Scientist: The target is a snake toxin/toxin-like domain-containing protein from Elopomorpha.

Its sequence is MGSFTLTLSVLVISCYVAQALKCYHCPFNTTCDPPEVMECGYLETWCIRIAIHSMNVGGTIQRCAKEAECSGEKHLPQLVEKHCCDTDLCN

The starting nanobody, numbered sequentially along the chain, is QVQLVESGGGLVQAGGSLRLSCAASGSTSEIYIMGWYRQAPGKQRELVAAILINGNIHYADSVKGRFTLSRDNAKNTVYLQMNSLKPEDTAVYYCNVFSFNAYWGQGTQVTVSS

Predicted complex (target, then binder):
Amino acid sequence: MGSFTLTLSVLVISCYVAQALKCYHCPFNTTCDPPEVMECGYLETWCIRIAIHSMNVGGTIQRCAKEAECSGEKHLPQLVEKHCCDTDLCN
Amino acid sequence: QVQLVESGGGLVQAGGSLRLSCAASGSTSEIYIMGWYRQAPGKQRELVAAILINGNIHYADSVKGRFTLSRDNAKNTVYLQMNSLKPEDTAVYYCNVFSFNAYWGQGTQVTVSS
């Protein structure tokens, strides 16, 4: 009389409901105090902040960004700072 | 991608004038800044003049009153009118476009002889 031991290997597929990244959203030349919160779209895995520094005409842009928009850049113009990050509301 | 076509450099006597142009084409991304930088031998590249998307213009102190930046929006082209040129204006002049990434022209030589 053989005993059958059935070992059920349960492949636990952790279907995280991947929540879209959330970023602050502020267009150029707009006062955003506070900025709006935007849910990022497909392939927008970054938040970006662009600061343009000029005494009379400076401003900030905040939005969702794709990888190509966040690629490293060694020759940014003098007036520009660019920062990308990948956690909610990090910009 | 943005493509840049520069023209207008050359050799000129002190007190003379030159007009540089730069036409931008390509990419559908917004252009936030268009302008001109220059690099003299042994020096770092420095801003000369830039126009922002809202139309406001920044000039380096060394060129104010002598240089005029203008933009033709229909052609995505900027012009640098350089008047009262001095030997210290001698440099390679680079067009720059910023649209999340920086795009640079090939450079055009400006030489001002005394």

Colleague: Everything said here about structures and binding comes from computational prediction, not measurement.

Scientist: What does N56->Q do? The binder's N56, in CDR2, rests against the target's V57.

Colleague: It is predicted to be neutral. Glutamine keeps the same contact, so its extra length seems to add little. The starting sequence remains the working design.

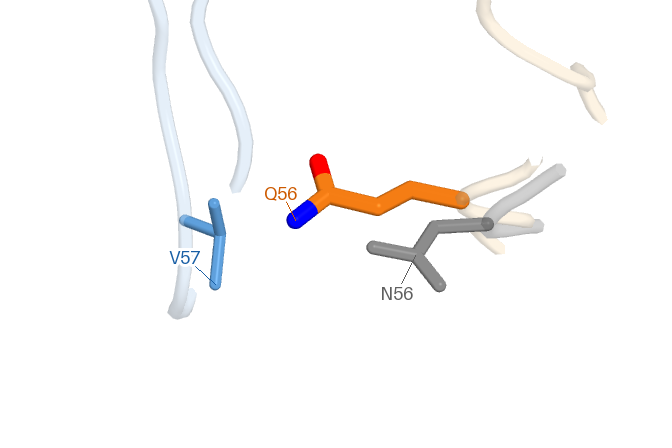
N56->Q beside the target's V57, with the old side chain gray, the new one orange and target residues blue. In every panel, a dashed line is a polar contact in that particular model; the discussion ignores those that don't recur across predictions.

Scientist: And F100->V in CDR3? The ring contacts the target's I50, R63 and E69, while the backbone hydrogen-bonds to its K82.

Colleague: Predicted affinity hardly moves, so F100 stays. Valine keeps the E69 contact and the backbone bond but loses I50 and R63, suggesting that the ring brings little net benefit.

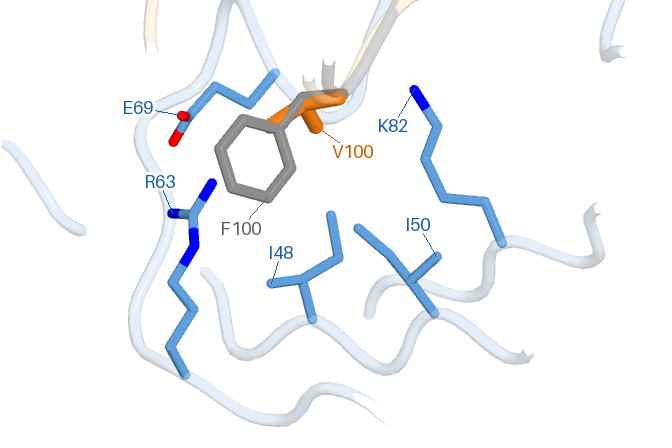
F100->V with the target's I50, R63, E69 and K82.

Scientist: Next door, N101 hydrogen-bonds to the target's K82 and the backbone of A68. What about N101->D?

Colleague: No real change is expected, and it isn't kept. Aspartate loses both bonds and only grazes the target's K74, L76 and K82, while the binder's F100 leaves I50 and R63. Those bonds may be dispensable.

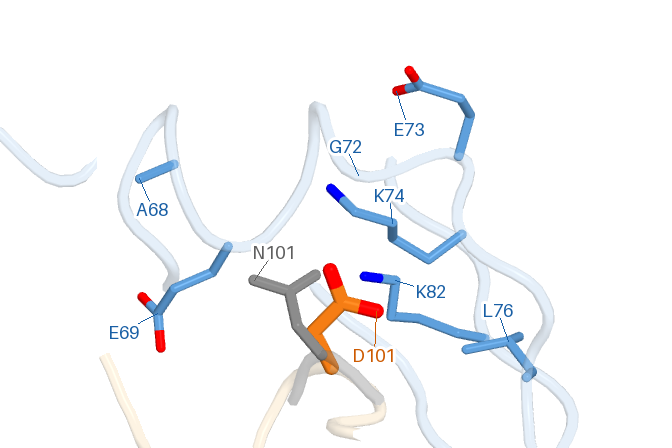
N101->D near the target's A68, K74, L76 and K82.

Scientist: Suppose N101->S replaces that asparagine, together with H58->K in CDR2, where histidine just brushes the target's S54.

Colleague: The mutant is predicted to bind about as well, and neither mutation carries forward. Lysine settles against S54, while serine gives up the asparagine's bonds and skims the target's E73. Small gains and losses may cancel.

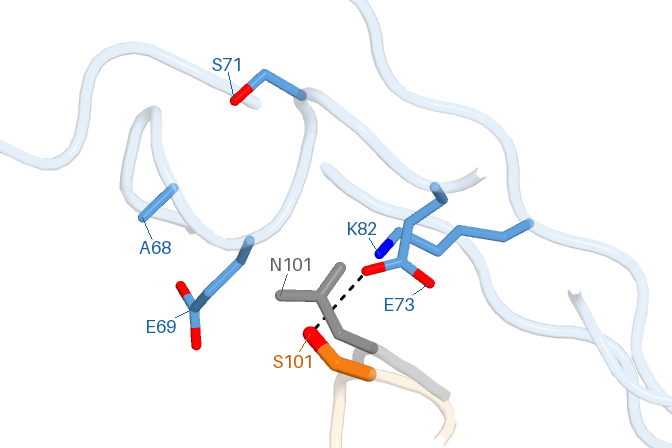
N101->S with the target's A68, E73 and K82.

Scientist: What if N101->S is paired with F98->I? That CDR3 ring lies against the target's I50, P77 and V80.

Colleague: The pair is expected to hurt and is dropped. The mutant can't be placed reliably on the target, so there are no contacts to interpret. Since the serine was tolerated alongside H58->K, I suspect the lost ring, though neither mutation is isolated.

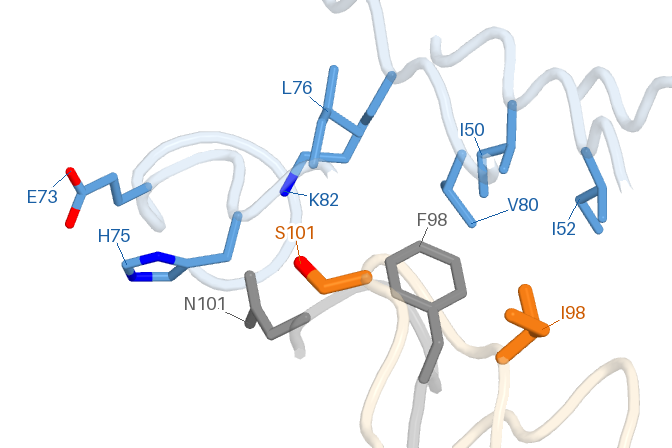
F98->I and N101->S with the target's I50, V80 and K82.

Scientist: How about I33->V with H58->K? I33, in CDR1, touches the target's I52, and H58 is at the edge of its S54.

Colleague: Together they are predicted to be neutral, leaving the working design unchanged. Valine only just reaches the target's I52, L79 and V80, and lysine now leans on its L79. Contacts seem to be redistributed without overall gain.

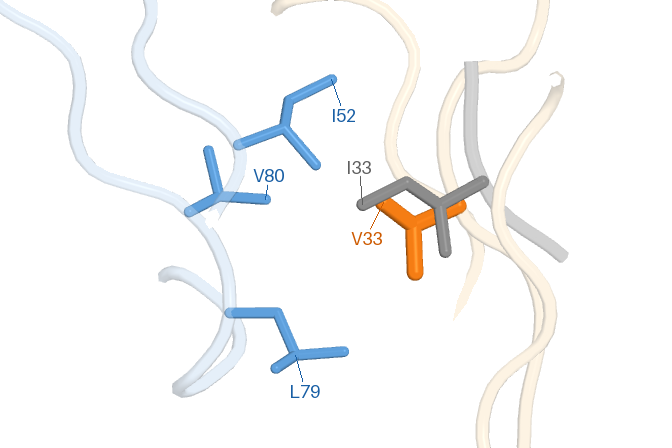
I33->V facing the target's I52, L79 and V80.

Scientist: Take Y32->W in CDR1 with L52->I in CDR2. The tyrosine contacts the target's I61, and the leucine its I52 and V57.

Colleague: Predicted affinity stays level, so both are set aside. Tryptophan holds I61 and adds the target's I50, while the new isoleucine switches to its F28. The binder's E30 forms a salt bridge with the target's R63, but F100 loses I50, perhaps making it an even trade.

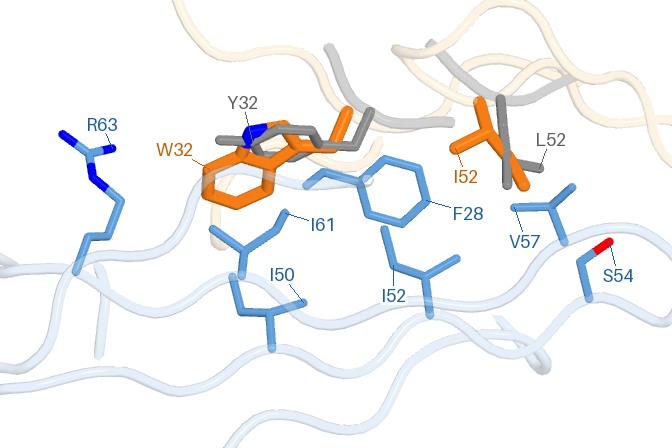
Y32->W and L52->I among the target's F28, I50, I52, V57 and I61.

Scientist: What of F98->L with N101->R? They replace the ring on the target's I50, P77 and V80, and the amide bonded to its A68 and K82.

Colleague: This mutant is predicted to bind worse and is discarded. Its position on the target is again uncertain. Both mutants with an aliphatic residue at 98 fare poorly, hinting that the ring matters, but the arginine could contribute.

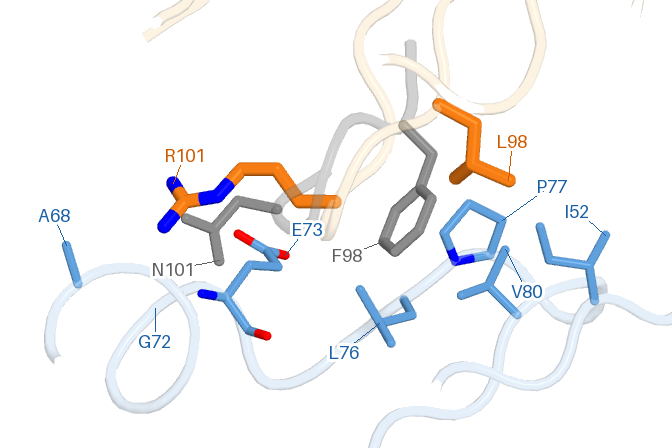
F98->L and N101->R near the target's A68, P77 and V80.

Scientist: And I33->L with L52->I? Both original side chains touch the target's I52, and L52 also meets its V57.

Colleague: They are expected to make little difference and aren't retained. Leucine at 33 merely grazes the target's L79 and V80. Isoleucine at 52 keeps the old contacts and adds the target's F28. Exchanging these isomers probably leaves a similar hydrophobic surface.

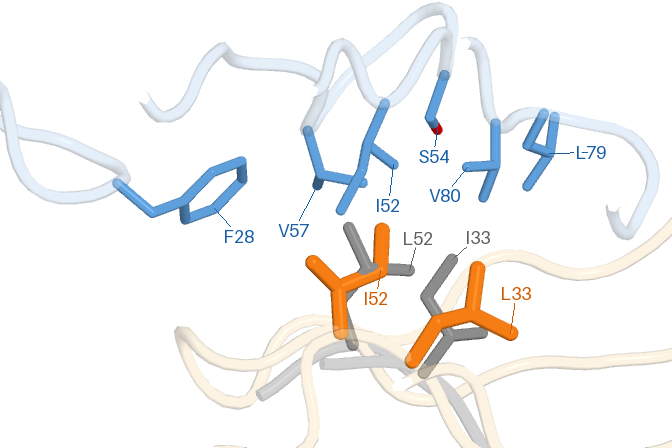
I33->L and L52->I with the target's F28, I52, V57, L79 and V80.

Scientist: What happens with Y32->F, where tyrosine sits against the target's I61?

Colleague: It is predicted to be neutral, and tyrosine stays. Phenylalanine makes the same contact, so the hydroxyl appears unimportant in this design.

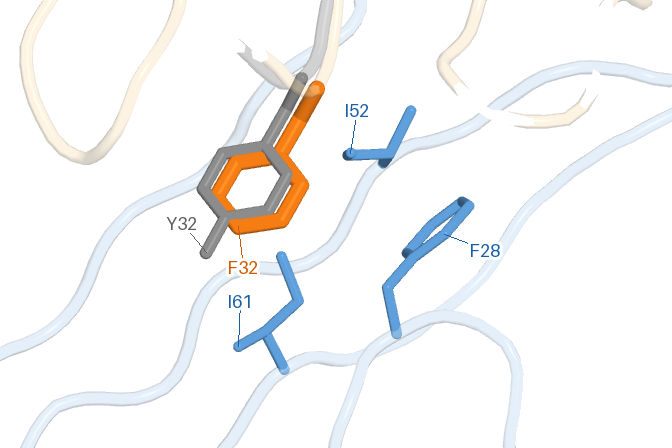
Y32->F beside the target's F28, I52 and I61.

Scientist: How does N101->H fare, given the asparagine's bonds to the target's A68 and K82?

Colleague: Predicted binding is much the same, so it isn't adopted. Histidine keeps the A68 backbone bond, lies along the target's E69 and E73, and hydrogen-bonds to E73 in place of K82. One polar partner seems as good as another.

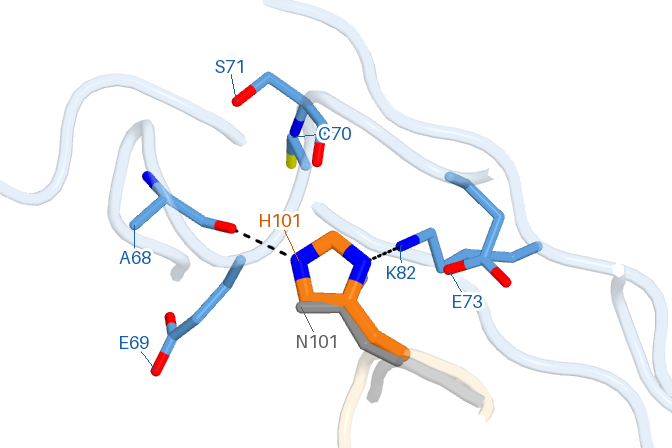
N101->H with the target's A68, E69, E73 and K82.

Scientist: The small A102 in CDR3 touches the target's E73 and P77. What about A102->Y?

Colleague: It is expected neither to help nor to hurt, and alanine remains. Tyrosine spreads over the target's E73 through L76 and reaches V80. However, the binder's framework Y37 shifts its backbone hydrogen bond from the target's Q78 to P77, and L52 loses the target's I52. That rearrangement may offset the added surface.

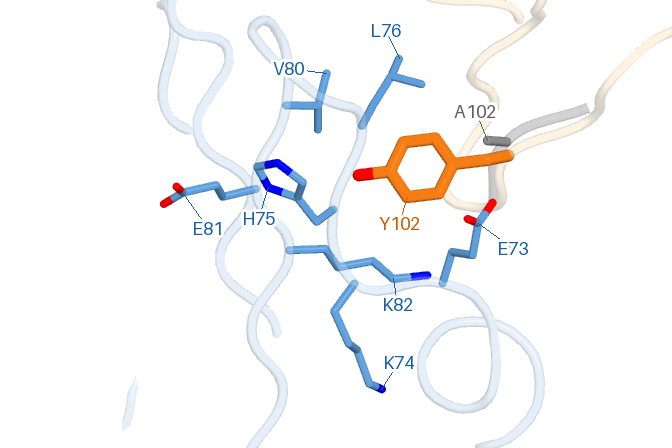
A102->Y along the target's E73, K74, H75, L76 and V80.

Scientist: What about F100->G, removing the side chain that meets the target's I50, R63 and E69?

Colleague: Predicted affinity increases greatly, and this becomes the working design. Glycine keeps the backbone bond to the target's K82. The binder's Y32 and the backbone of S99 now hydrogen-bond to the target's R63, although N101 loses its bonds. Removing the side chain probably clears access to R63 or lets the loop bend differently. Valine, still bulky near the backbone, evidently doesn't do that.

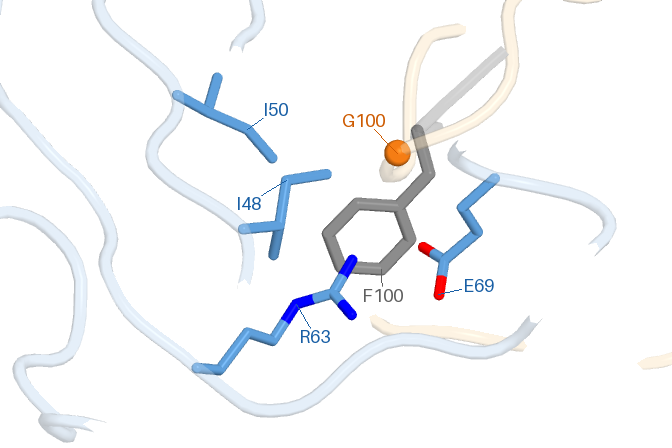
F100->G with the target's I48, I50, R63 and E69.

Scientist: On that background, what does F98->Y do to the ring against the target's I50, P77 and V80?

Colleague: It is predicted to be neutral, so F98 stays. Tyrosine preserves those contacts and adds the target's L76, though G100 loses its bond to K82. Unlike the mutants carrying isoleucine or leucine here, this one holds up, consistent with a preference for aromatics.

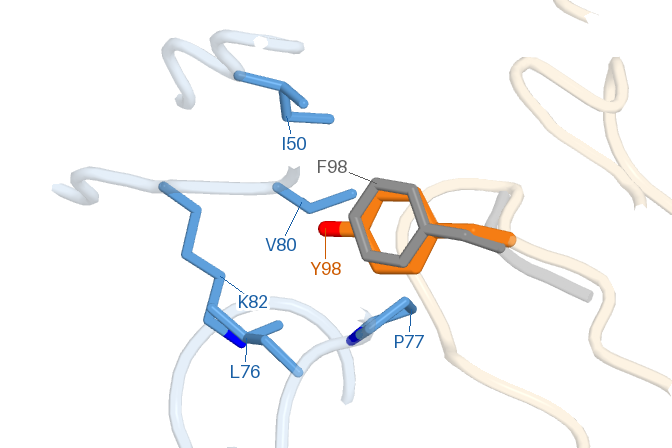
F98->Y among the target's I50, L76, P77 and V80.

Scientist: H58 now lightly touches the target's S54 and M55. What about H58->I?

Colleague: That is expected to enhance affinity, and it joins the working design. Isoleucine nestles against the target's S54 and V57. A branched hydrophobic side chain plausibly covers that valine better than histidine or the charged lysine of the earlier pairs.

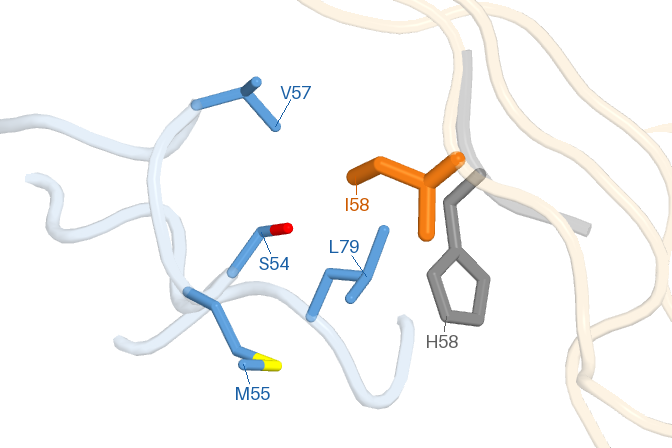
H58->I beside the target's S54, M55 and V57.

Scientist: And I33->Y with N56->Q? I33 contacts the target's I52, and N56 its V57.

Colleague: The mutant is predicted to bind better, so both carry forward. Tyrosine spans the target's I52, L79 and V80, while glutamine stays on V57. The binder's Y37 gains hydrogen bonds to the backbone of the target's Q78 and L79, though W104 loses one to H75. The ring probably fills a patch that valine and leucine hardly reached. Glutamine alone was neutral, which points toward tyrosine, but that was on an earlier background.

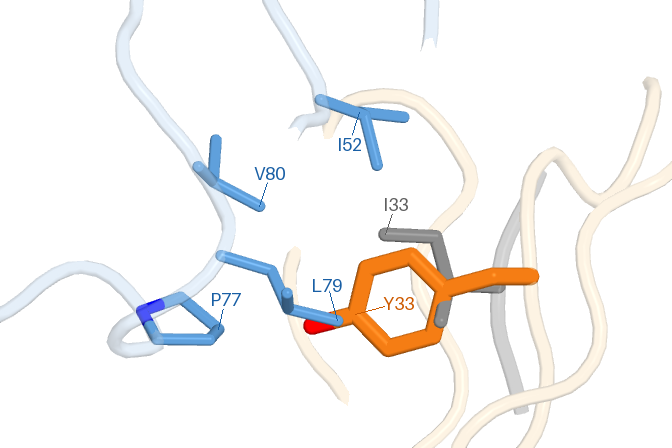
I33->Y facing the target's I52, L79 and V80.

Scientist: Y32 now lies against the target's I52 and I61 and hydrogen-bonds to its R63. What does Y32->N do?

Colleague: It is predicted to be deleterious, so Y32 stays. Asparagine retains only I52, and the binder's S99 also loses R63. A salt bridge from the binder's E30 to R63 and restored N101 bonds apparently can't compensate. Since phenylalanine and tryptophan were tolerated earlier, the ring is probably the main loss.

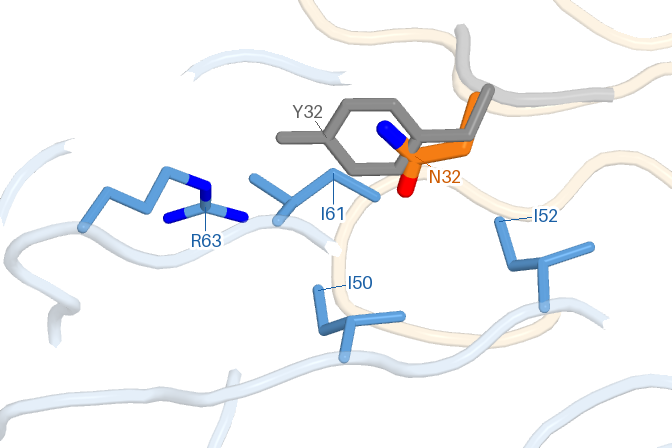
Y32->N with the target's I52, I61 and R63.

Scientist: N101 currently rests on the target's E69. What about N101->K?

Colleague: No appreciable change in affinity is expected, and asparagine remains. Despite the nearby glutamates, lysine forms no salt bridge and only skims the target's A68, E73 and K82. This position seems to contribute little.

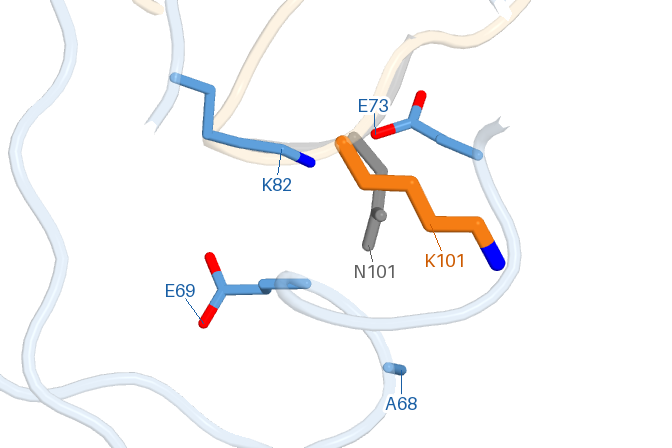
N101->K near the target's A68, E69, E73 and K82.

Scientist: And G100->K, where glycine's backbone bonds to the target's K82?

Colleague: Predicted affinity decreases, so glycine stays. Lysine touches the target's E69, but the K82 bond disappears, as does the bond from the binder's S99 to R63. A side chain here probably disturbs the loop's fit, and its positive charge may sit poorly near R63 and K82.

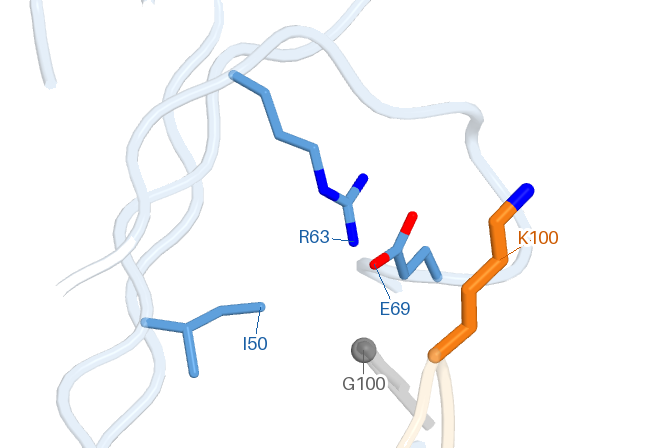
G100->K with the target's I50, R63 and E69.

Scientist: Which design comes out best overall?

Colleague: The working design with I33->Y, N56->Q, H58->I and F100->G. It is predicted to bind far better than the start, with a confidently modelled interface.

Its sequence is QVQLVESGGGLVQAGGSLRLSCAASGSTSEIYYMGWYRQAPGKQRELVAAILINGQIIYADSVKGRFTLSRDNAKNTVYLQMNSLKPEDTAVYYCNVFSGNAYWGQGTQVTVSS

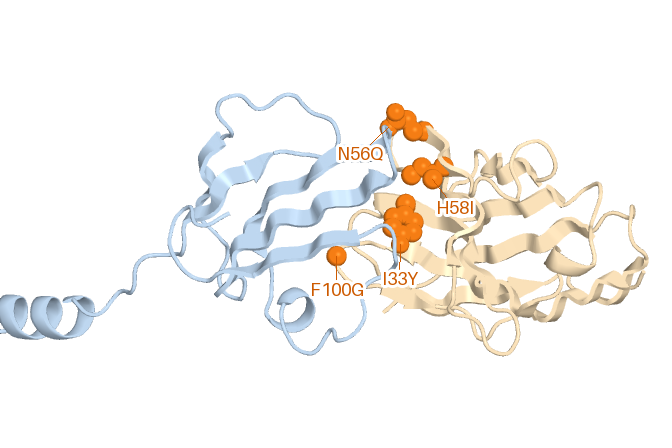
The final complex, with the target pale blue, the binder pale orange and the mutated side chains as orange spheres.

Scientist: So what does this target want from a binder?

Colleague: The predictions favor aromatic rings at binder positions 32, 33 and 98, covering the hydrophobic surface of the target's I50, I52, I61, L79 and V80. They also favor isoleucine at 58, against its S54 and V57. Above all, they favor glycine at 100, with the binder's Y32 and S99 backbone bonding to the target's R63, and the G100 backbone to K82.

Around that core, CDR2 residues 52 to 54 meet the target's F28, and framework residues Y37, L47 and W104 hold its P77 to L79 loop, though of these only 52 was varied. Positions 56, 101 and 102 look tolerant, with no predicted reward for added charge at 101 or bulk at 102. The models argue against a side chain at 100, a small polar residue at 32 and, less certainly, an aliphatic one at 98.